Student: The target is a Desulfosporosinus dinitrogenase iron-molybdenum cofactor biosynthesis domain-containing protein.

Target sequence: MAKKIAIPTNGEVLDAHFGRAAAFTVFEIEGQTARLVEVLSTVGLQHQHEGLANMFKNKGVEVLVCGGIGGGMINGLNAVGLQVVSGASGRVADVAQAYAEGKVVSTGSVCQHDHGHDHGHDHGHSCH

Starting nanobody, numbered sequentially like the target: EVQLVESGGGLVQAGGSLRLSCVASGIISPDSLMAWYRQPPGNERDWVATIPDEMRGYADSVKGRFTVSRDNAKNTLYLQMNSLEPEDTATYYCWDNARNIWGQGTLVTVSS

Co-folded model of the target and the binder:
């Protein structure tokens, strides 16, 4: 079964406010390609951790790729088997594709911006 | 306040076609994420199709039969539904992501 990831979505960009996102875009990762397979609406589930986790579980989502997220929320999602990758930003399709290509890691997230920003210094490891 | 109004639903025989429209009462950004969802009787609301192009996608169950499009000059989202099957019977809803607003729905009934 191909891995599924979810990205909090505001229009075409990742919603930096995970907890209040109106939608999550689900991509299926096949090799190094991300394919959009569903847009999940969060109507009635905003600010409800258990409802969101159940929705993701029922849809087979294994990974949440988001921007900012609190440690307590990460712990809660990990407890129900969801991996969290934080520190991502930009267009949803680009984030999904970067994830499929292995350019996004689960801890201390690294994006294409960090690679273009290493002009001899490494203290700027951020996903922007 | 922007409202979304769906129309074009009705009773159709299996194999038939319908085109749904969703008209916005105010300005919707041409780049805004919009989608069609459907709610079969007694079931939850399921995703059907999304626009614009970078986010364009279709549920596997409708791929090849349904086409989503938008006429930005008319603030109207369309869903062309071909080769309809009884399992397509549902209330179809239009949704705008940025405002998190829904239309009232339009009922599609596909008879065998």

Tutor: All structures and binding effects here are model predictions, not experimental findings.

Student: Is this binder improved by T50I?

Tutor: It appears not; predicted binding worsens sharply. Thr50, in the binder's CDR2, rests against the target's Val39. Isoleucine might seem a good hydrophobic match, but the mutant has no reliable placement on the target, and the contacts don't explain why.

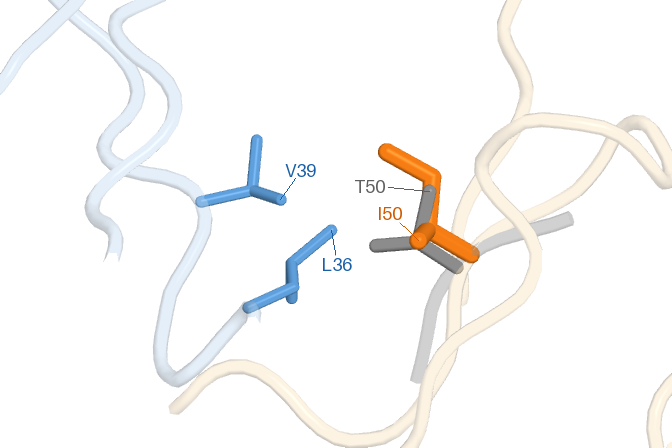
T50I beside target Leu36 and Val39, with the old side chain gray, the new one orange and target residues blue. These views use one predicted model apiece and draw its polar contacts as dashes; the text counts only contacts that most of the models share.

Student: I only have budget for mutants that improve binding. Does P30G with E54S, M55Q and G57A qualify?

Tutor: It doesn't; predicted binding goes far down, and no dependable complex emerges. In CDR2, serine cannot keep Glu54's salt bridge to target Arg91, and glutamine is more polar than Met55, which lies against target Glu12, Thr25 and Val92. Pro30 and Gly57 had little or no contact. No single mutation can be blamed.

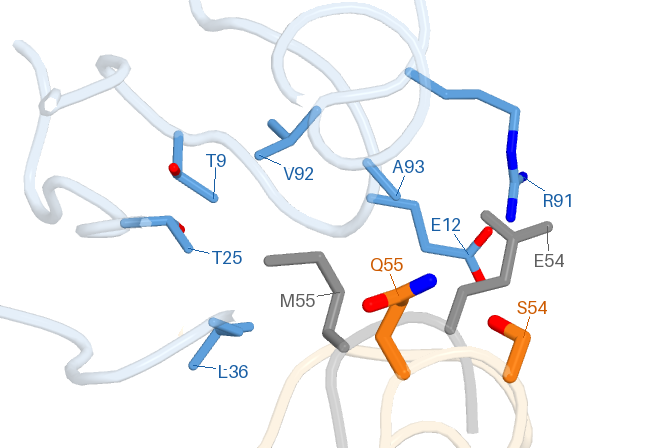
M55Q and E54S, with target residues including Glu12, Thr25, Arg91 and Val92.

Student: Judge the S32G mutant: does binding to the target drop?

Tutor: No, it climbs in the prediction, and this mutant becomes the baseline. Position 32, in CDR1, has no lasting target contact before or after, so contacts don't explain the gain. Glycine may let the loop adopt a more suitable shape.

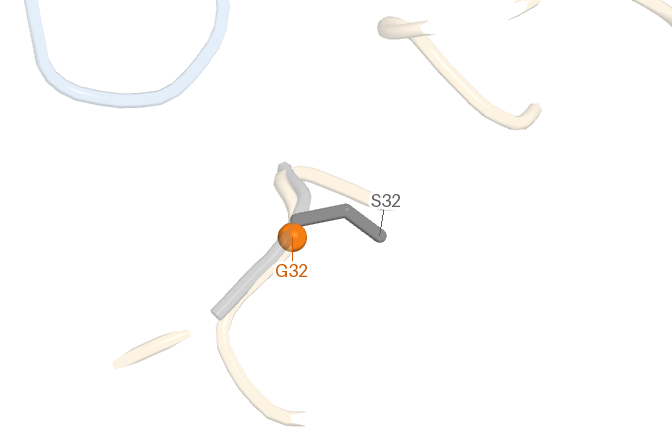
S32G, with no target residue close enough to draw.

Student: Does D53E confer improved recognition of the target?

Tutor: No, predicted recognition worsens. The mutation lengthens a CDR2 side chain while keeping its negative charge. Neither version steadily touches the target here, so the cause is unclear.

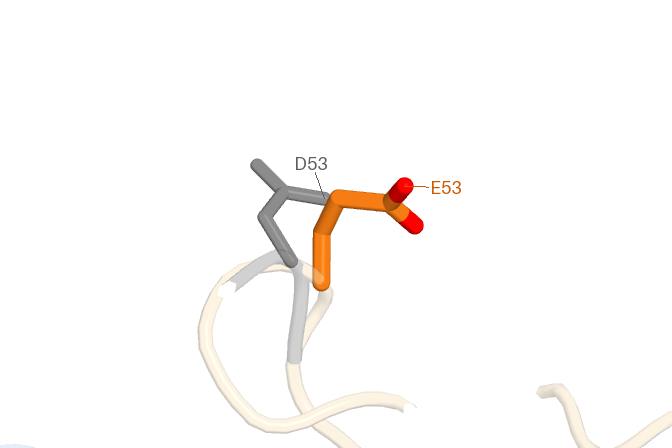
D53E, with no target residue within drawing range.

Student: Is the baseline improved by M55I?

Tutor: It appears not; modelled binding worsens. Met55 nestles against the target's Glu12, Thr25 and Val92, whereas isoleucine only grazes that area and loses Thr25. Both are hydrophobic, so methionine's longer, flexible chain probably fits better.

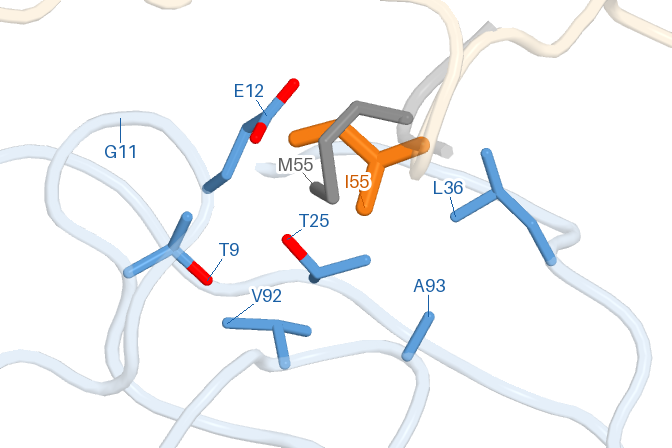
M55I among target residues including Glu12, Thr25, Leu36 and Val92.

Student: Does L33N with M55L, W95M and N100Y earn a place in my budget?

Tutor: It doesn't; expected binding falls steeply, and the docking becomes uncertain. All the replaced residues touched the target: Leu33 at Gly11, Met55 around Thr25, and CDR3's Trp95 and Asn100 at Ala23 and Ala22 respectively. Changing their shapes together may disrupt the fit, but their effects can't be separated.

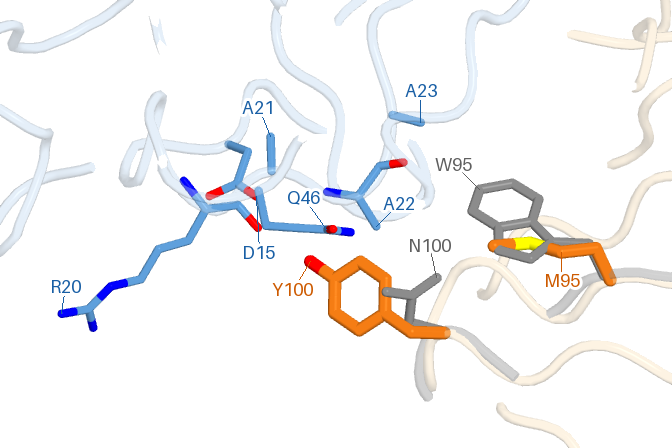
N100Y and W95M overlaid on the earlier design's pose, near target residues including Ala22 and Ala23.

Student: Judge M55V: does binding drop?

Tutor: Yes, it is predicted to drop heavily, with no convincing binding arrangement. Valine is shorter still than isoleucine and probably cannot fill Met55's space by target Thr25 and Val92. That fits the idea that reach matters here.

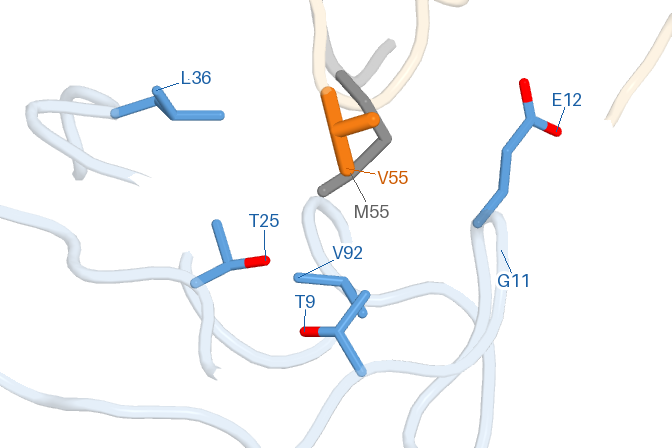
M55V, with target residues including Glu12, Thr25 and Val92.

Student: Does N97H improve recognition?

Tutor: No, computed recognition is much worse. Asn97, in CDR3, hydrogen-bonds to the backbone of target Gly11, while the mutant finds no trustworthy position. Histidine can form hydrogen bonds too, but its larger ring may not suit the geometry.

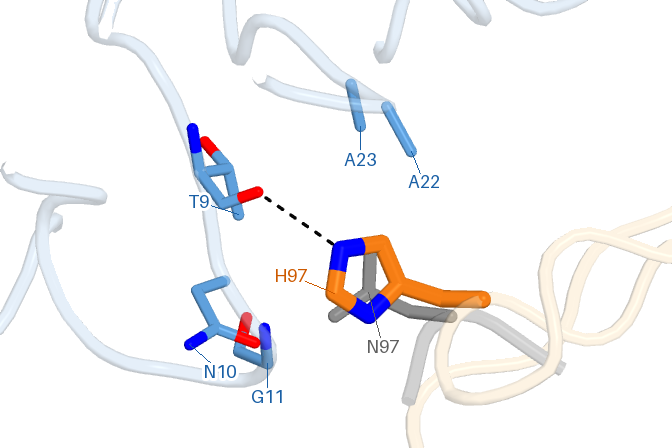
N97H near target Thr9, Asn10, Gly11, Ala22 and Ala23.

Student: Is the binder improved by L33R?

Tutor: It appears not; predicted binding worsens greatly, and the complex is poorly defined. Leu33, in CDR1, lies against target Gly11. Glycine offers no side chain to pair with, so a long, charged arginine is plausibly hard to accommodate.

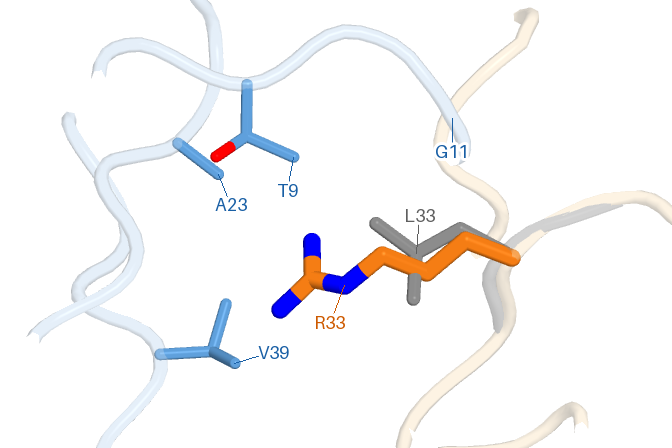
L33R overlaid on the earlier design's pose, near target Thr9, Gly11, Ala23 and Val39.

Student: Does T50Y qualify for my budget?

Tutor: It doesn't; modelled binding goes far down, leaving no credible docking. Thr50 sits against Val39 on a target strand, and tyrosine's ring may be too bulky for that space.

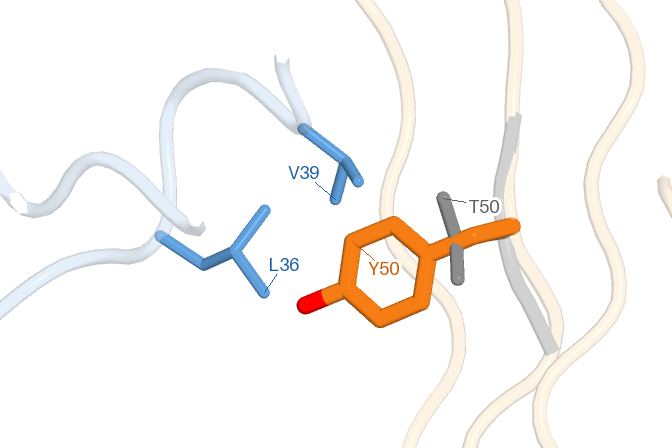
T50Y overlaid on the earlier design's pose, beside target Leu36 and Val39.

Student: Judge L33W: does binding drop?

Tutor: Yes, the prediction drops sharply, and the binder's placement is unresolved. Tryptophan is largely hydrophobic, like Leu33, but much bigger. Taken with the arginine and asparagine mutants, this suggests the spot by target Gly11 prefers a medium-sized nonpolar residue.

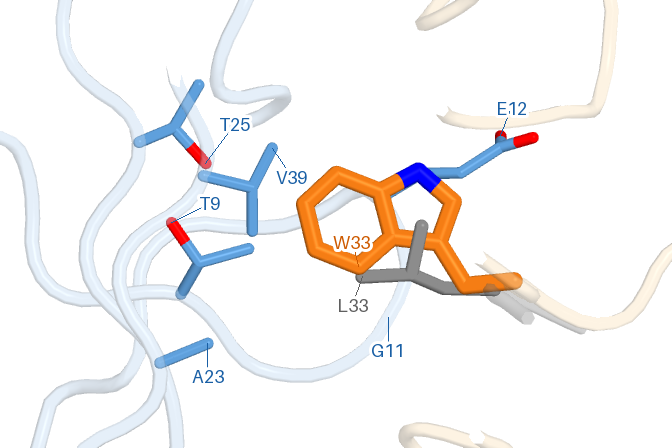
L33W, with target residues including Thr9, Gly11, Thr25 and Val39.

Student: Does D31R with P52T, N97D and N100I confer improved recognition?

Tutor: No, predicted recognition worsens greatly, without a reliable complex. Asp31 had no steady contact, Pro52 only brushed target Glu12, and Asn100 lay against target Ala22. Aspartate lacks Asn97's hydrogen-bond donor, which could cost the link to target Gly11, though this mutant doesn't isolate that effect.

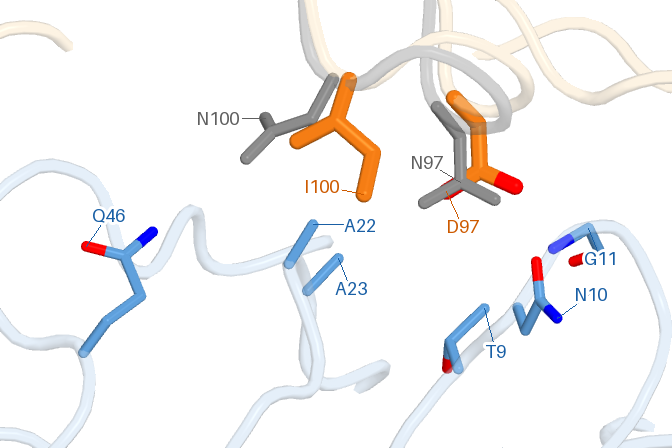
N97D and N100I overlaid on the earlier design's pose, near target residues including Gly11 and Ala22.

Student: Is the baseline improved by P52L?

Tutor: It appears so; predicted binding rises, and we carry P52L forward alongside S32G. Where proline skimmed target Glu12, leucine presses against Glu12, Leu36 and Val92, probably burying more hydrophobic surface.

Contacts shift elsewhere too. The binder's Ser29 gains a hydrogen bond to Glu12, and its Asp31 now lies against Glu12 despite their like charges. Its Leu33 leaves target Gly11, and its Glu54 loses both the Arg91 salt bridge and an unfavorable closeness to Glu12.

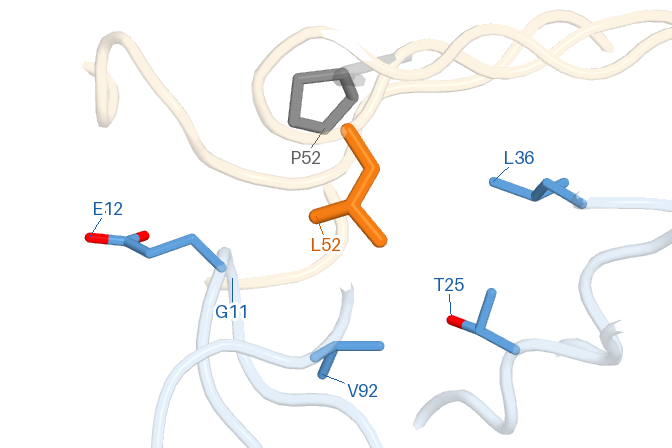
P52L with the old binder overlaid on the new pose, near target residues including Glu12, Leu36 and Val92.

Student: Is S29I worth my budget?

Tutor: It isn't; expected binding goes far down. Isoleucine lacks the hydroxyl with which CDR1's Ser29 can hydrogen-bond to target Glu12, and it hardly reaches that residue. The binder's Asp31 also loses contact with Glu12, suggesting that the serine helps hold this loop against the target.

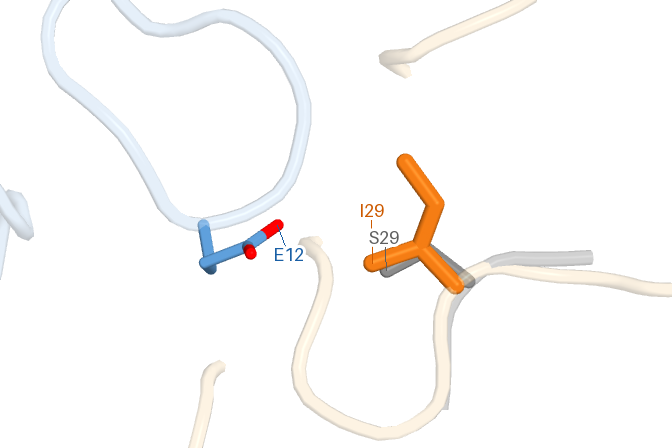
S29I beside target Glu12.

Student: Judge T50I with D53E, R56T and G57A: does binding drop?

Tutor: No, it is predicted to climb, making this the new baseline. Ile50 keeps the contacts threonine now has with target Leu36 and Val39, and adds Glu38. Ala57 settles against target Leu36 and Val37, where glycine barely made contact. Glu53 preserves the salt bridge to target Arg91 that Asp53 makes in the P52L design, and Thr56 just brushes Leu36.

Elsewhere, the binder's Leu33 trades target Val39 for Thr25, its Tyr37 loses a hydrogen bond to the Val39 backbone, and its Asp31 escapes the charge conflict with Glu12. Better packing along the strand may explain the gain, but no mutation can claim it alone. T50I and D53E each hurt earlier baselines, so context evidently matters.

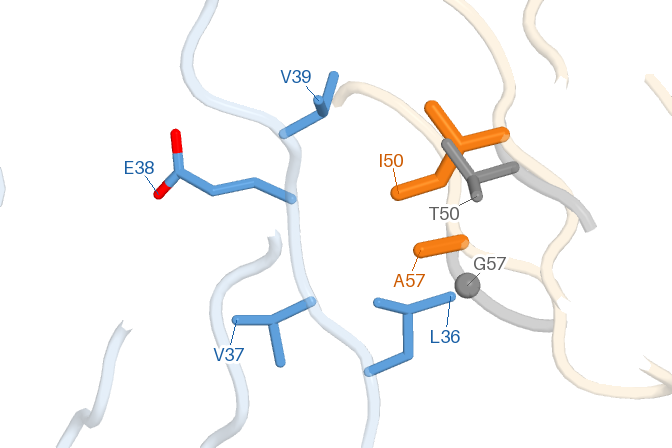
T50I and G57A along target Leu36, Val37, Glu38 and Val39.

Student: Does D31P with T56R, W95N and A98L improve recognition?

Tutor: No, modelled recognition worsens. Proline still touches target Glu12 but gives up Asp31's packing and salt bridge with Arg91. Asparagine loses Trp95's contacts with target Ala23 and Val39. Leu98 sits more closely against target Asn10 and Gly11 than alanine did, while position 56 still only grazes Leu36. The lost contacts plausibly outweigh the added ones.

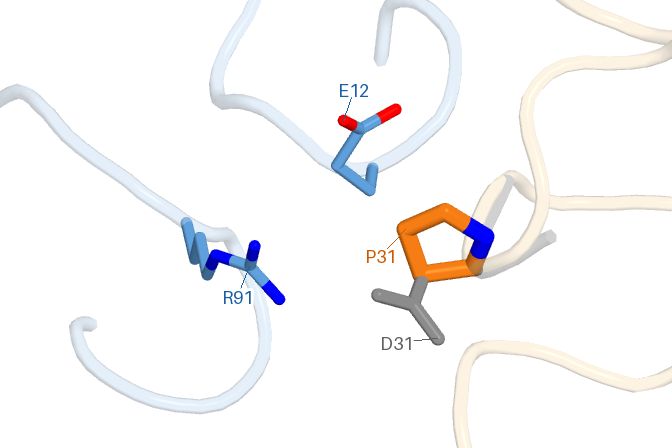
D31P beside target Glu12 and Arg91.

Student: Which design is best overall, and what does this target want?

Tutor: The best carries S32G, T50I, P52L, D53E, R56T and G57A. Its predicted binding is far better than the starting design's, with a confidently modelled interface.

Final sequence: EVQLVESGGGLVQAGGSLRLSCVASGIISPDGLMAWYRQPPGNERDWVAIILEEMTAYADSVKGRFTVSRDNAKNTLYLQMNSLEPEDTATYYCWDNARNIWGQGTLVTVSS

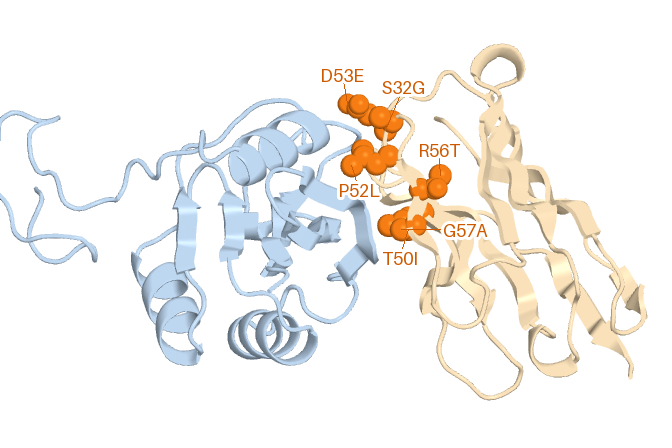
The whole final complex, with the target pale blue, the binder pale orange and side chains that differ from the start as orange spheres.

Tutor: The predictions favor nonpolar coverage of the target strand from Leu36 to Val39, supplied by the binder's Trp47, Ile50 and Ala57. They favor leucine at binder position 52, against target Glu12 and Val92, and a long, flexible methionine at 55, which ends up against target Phe27, Leu36 and Ala93. The binder's Leu33 covers target Thr9 and Thr25, while its Trp95 covers Ala23 and Val39.

The favored polar contacts are a serine at 29 for target Glu12, an asparagine at 97 for the Thr9 and Gly11 backbone, and acidic residues at 31 and 53 for Arg91. Glycine is favored at 32, without a steady contact.

They argue against bulky or charged residues at binder position 33, tyrosine at 50, shorter branched residues at 55, and replacing the hydrogen-bonding side chains at 29 and 97. Ile50 and Glu53 are favored only in combination with the other CDR2 mutations.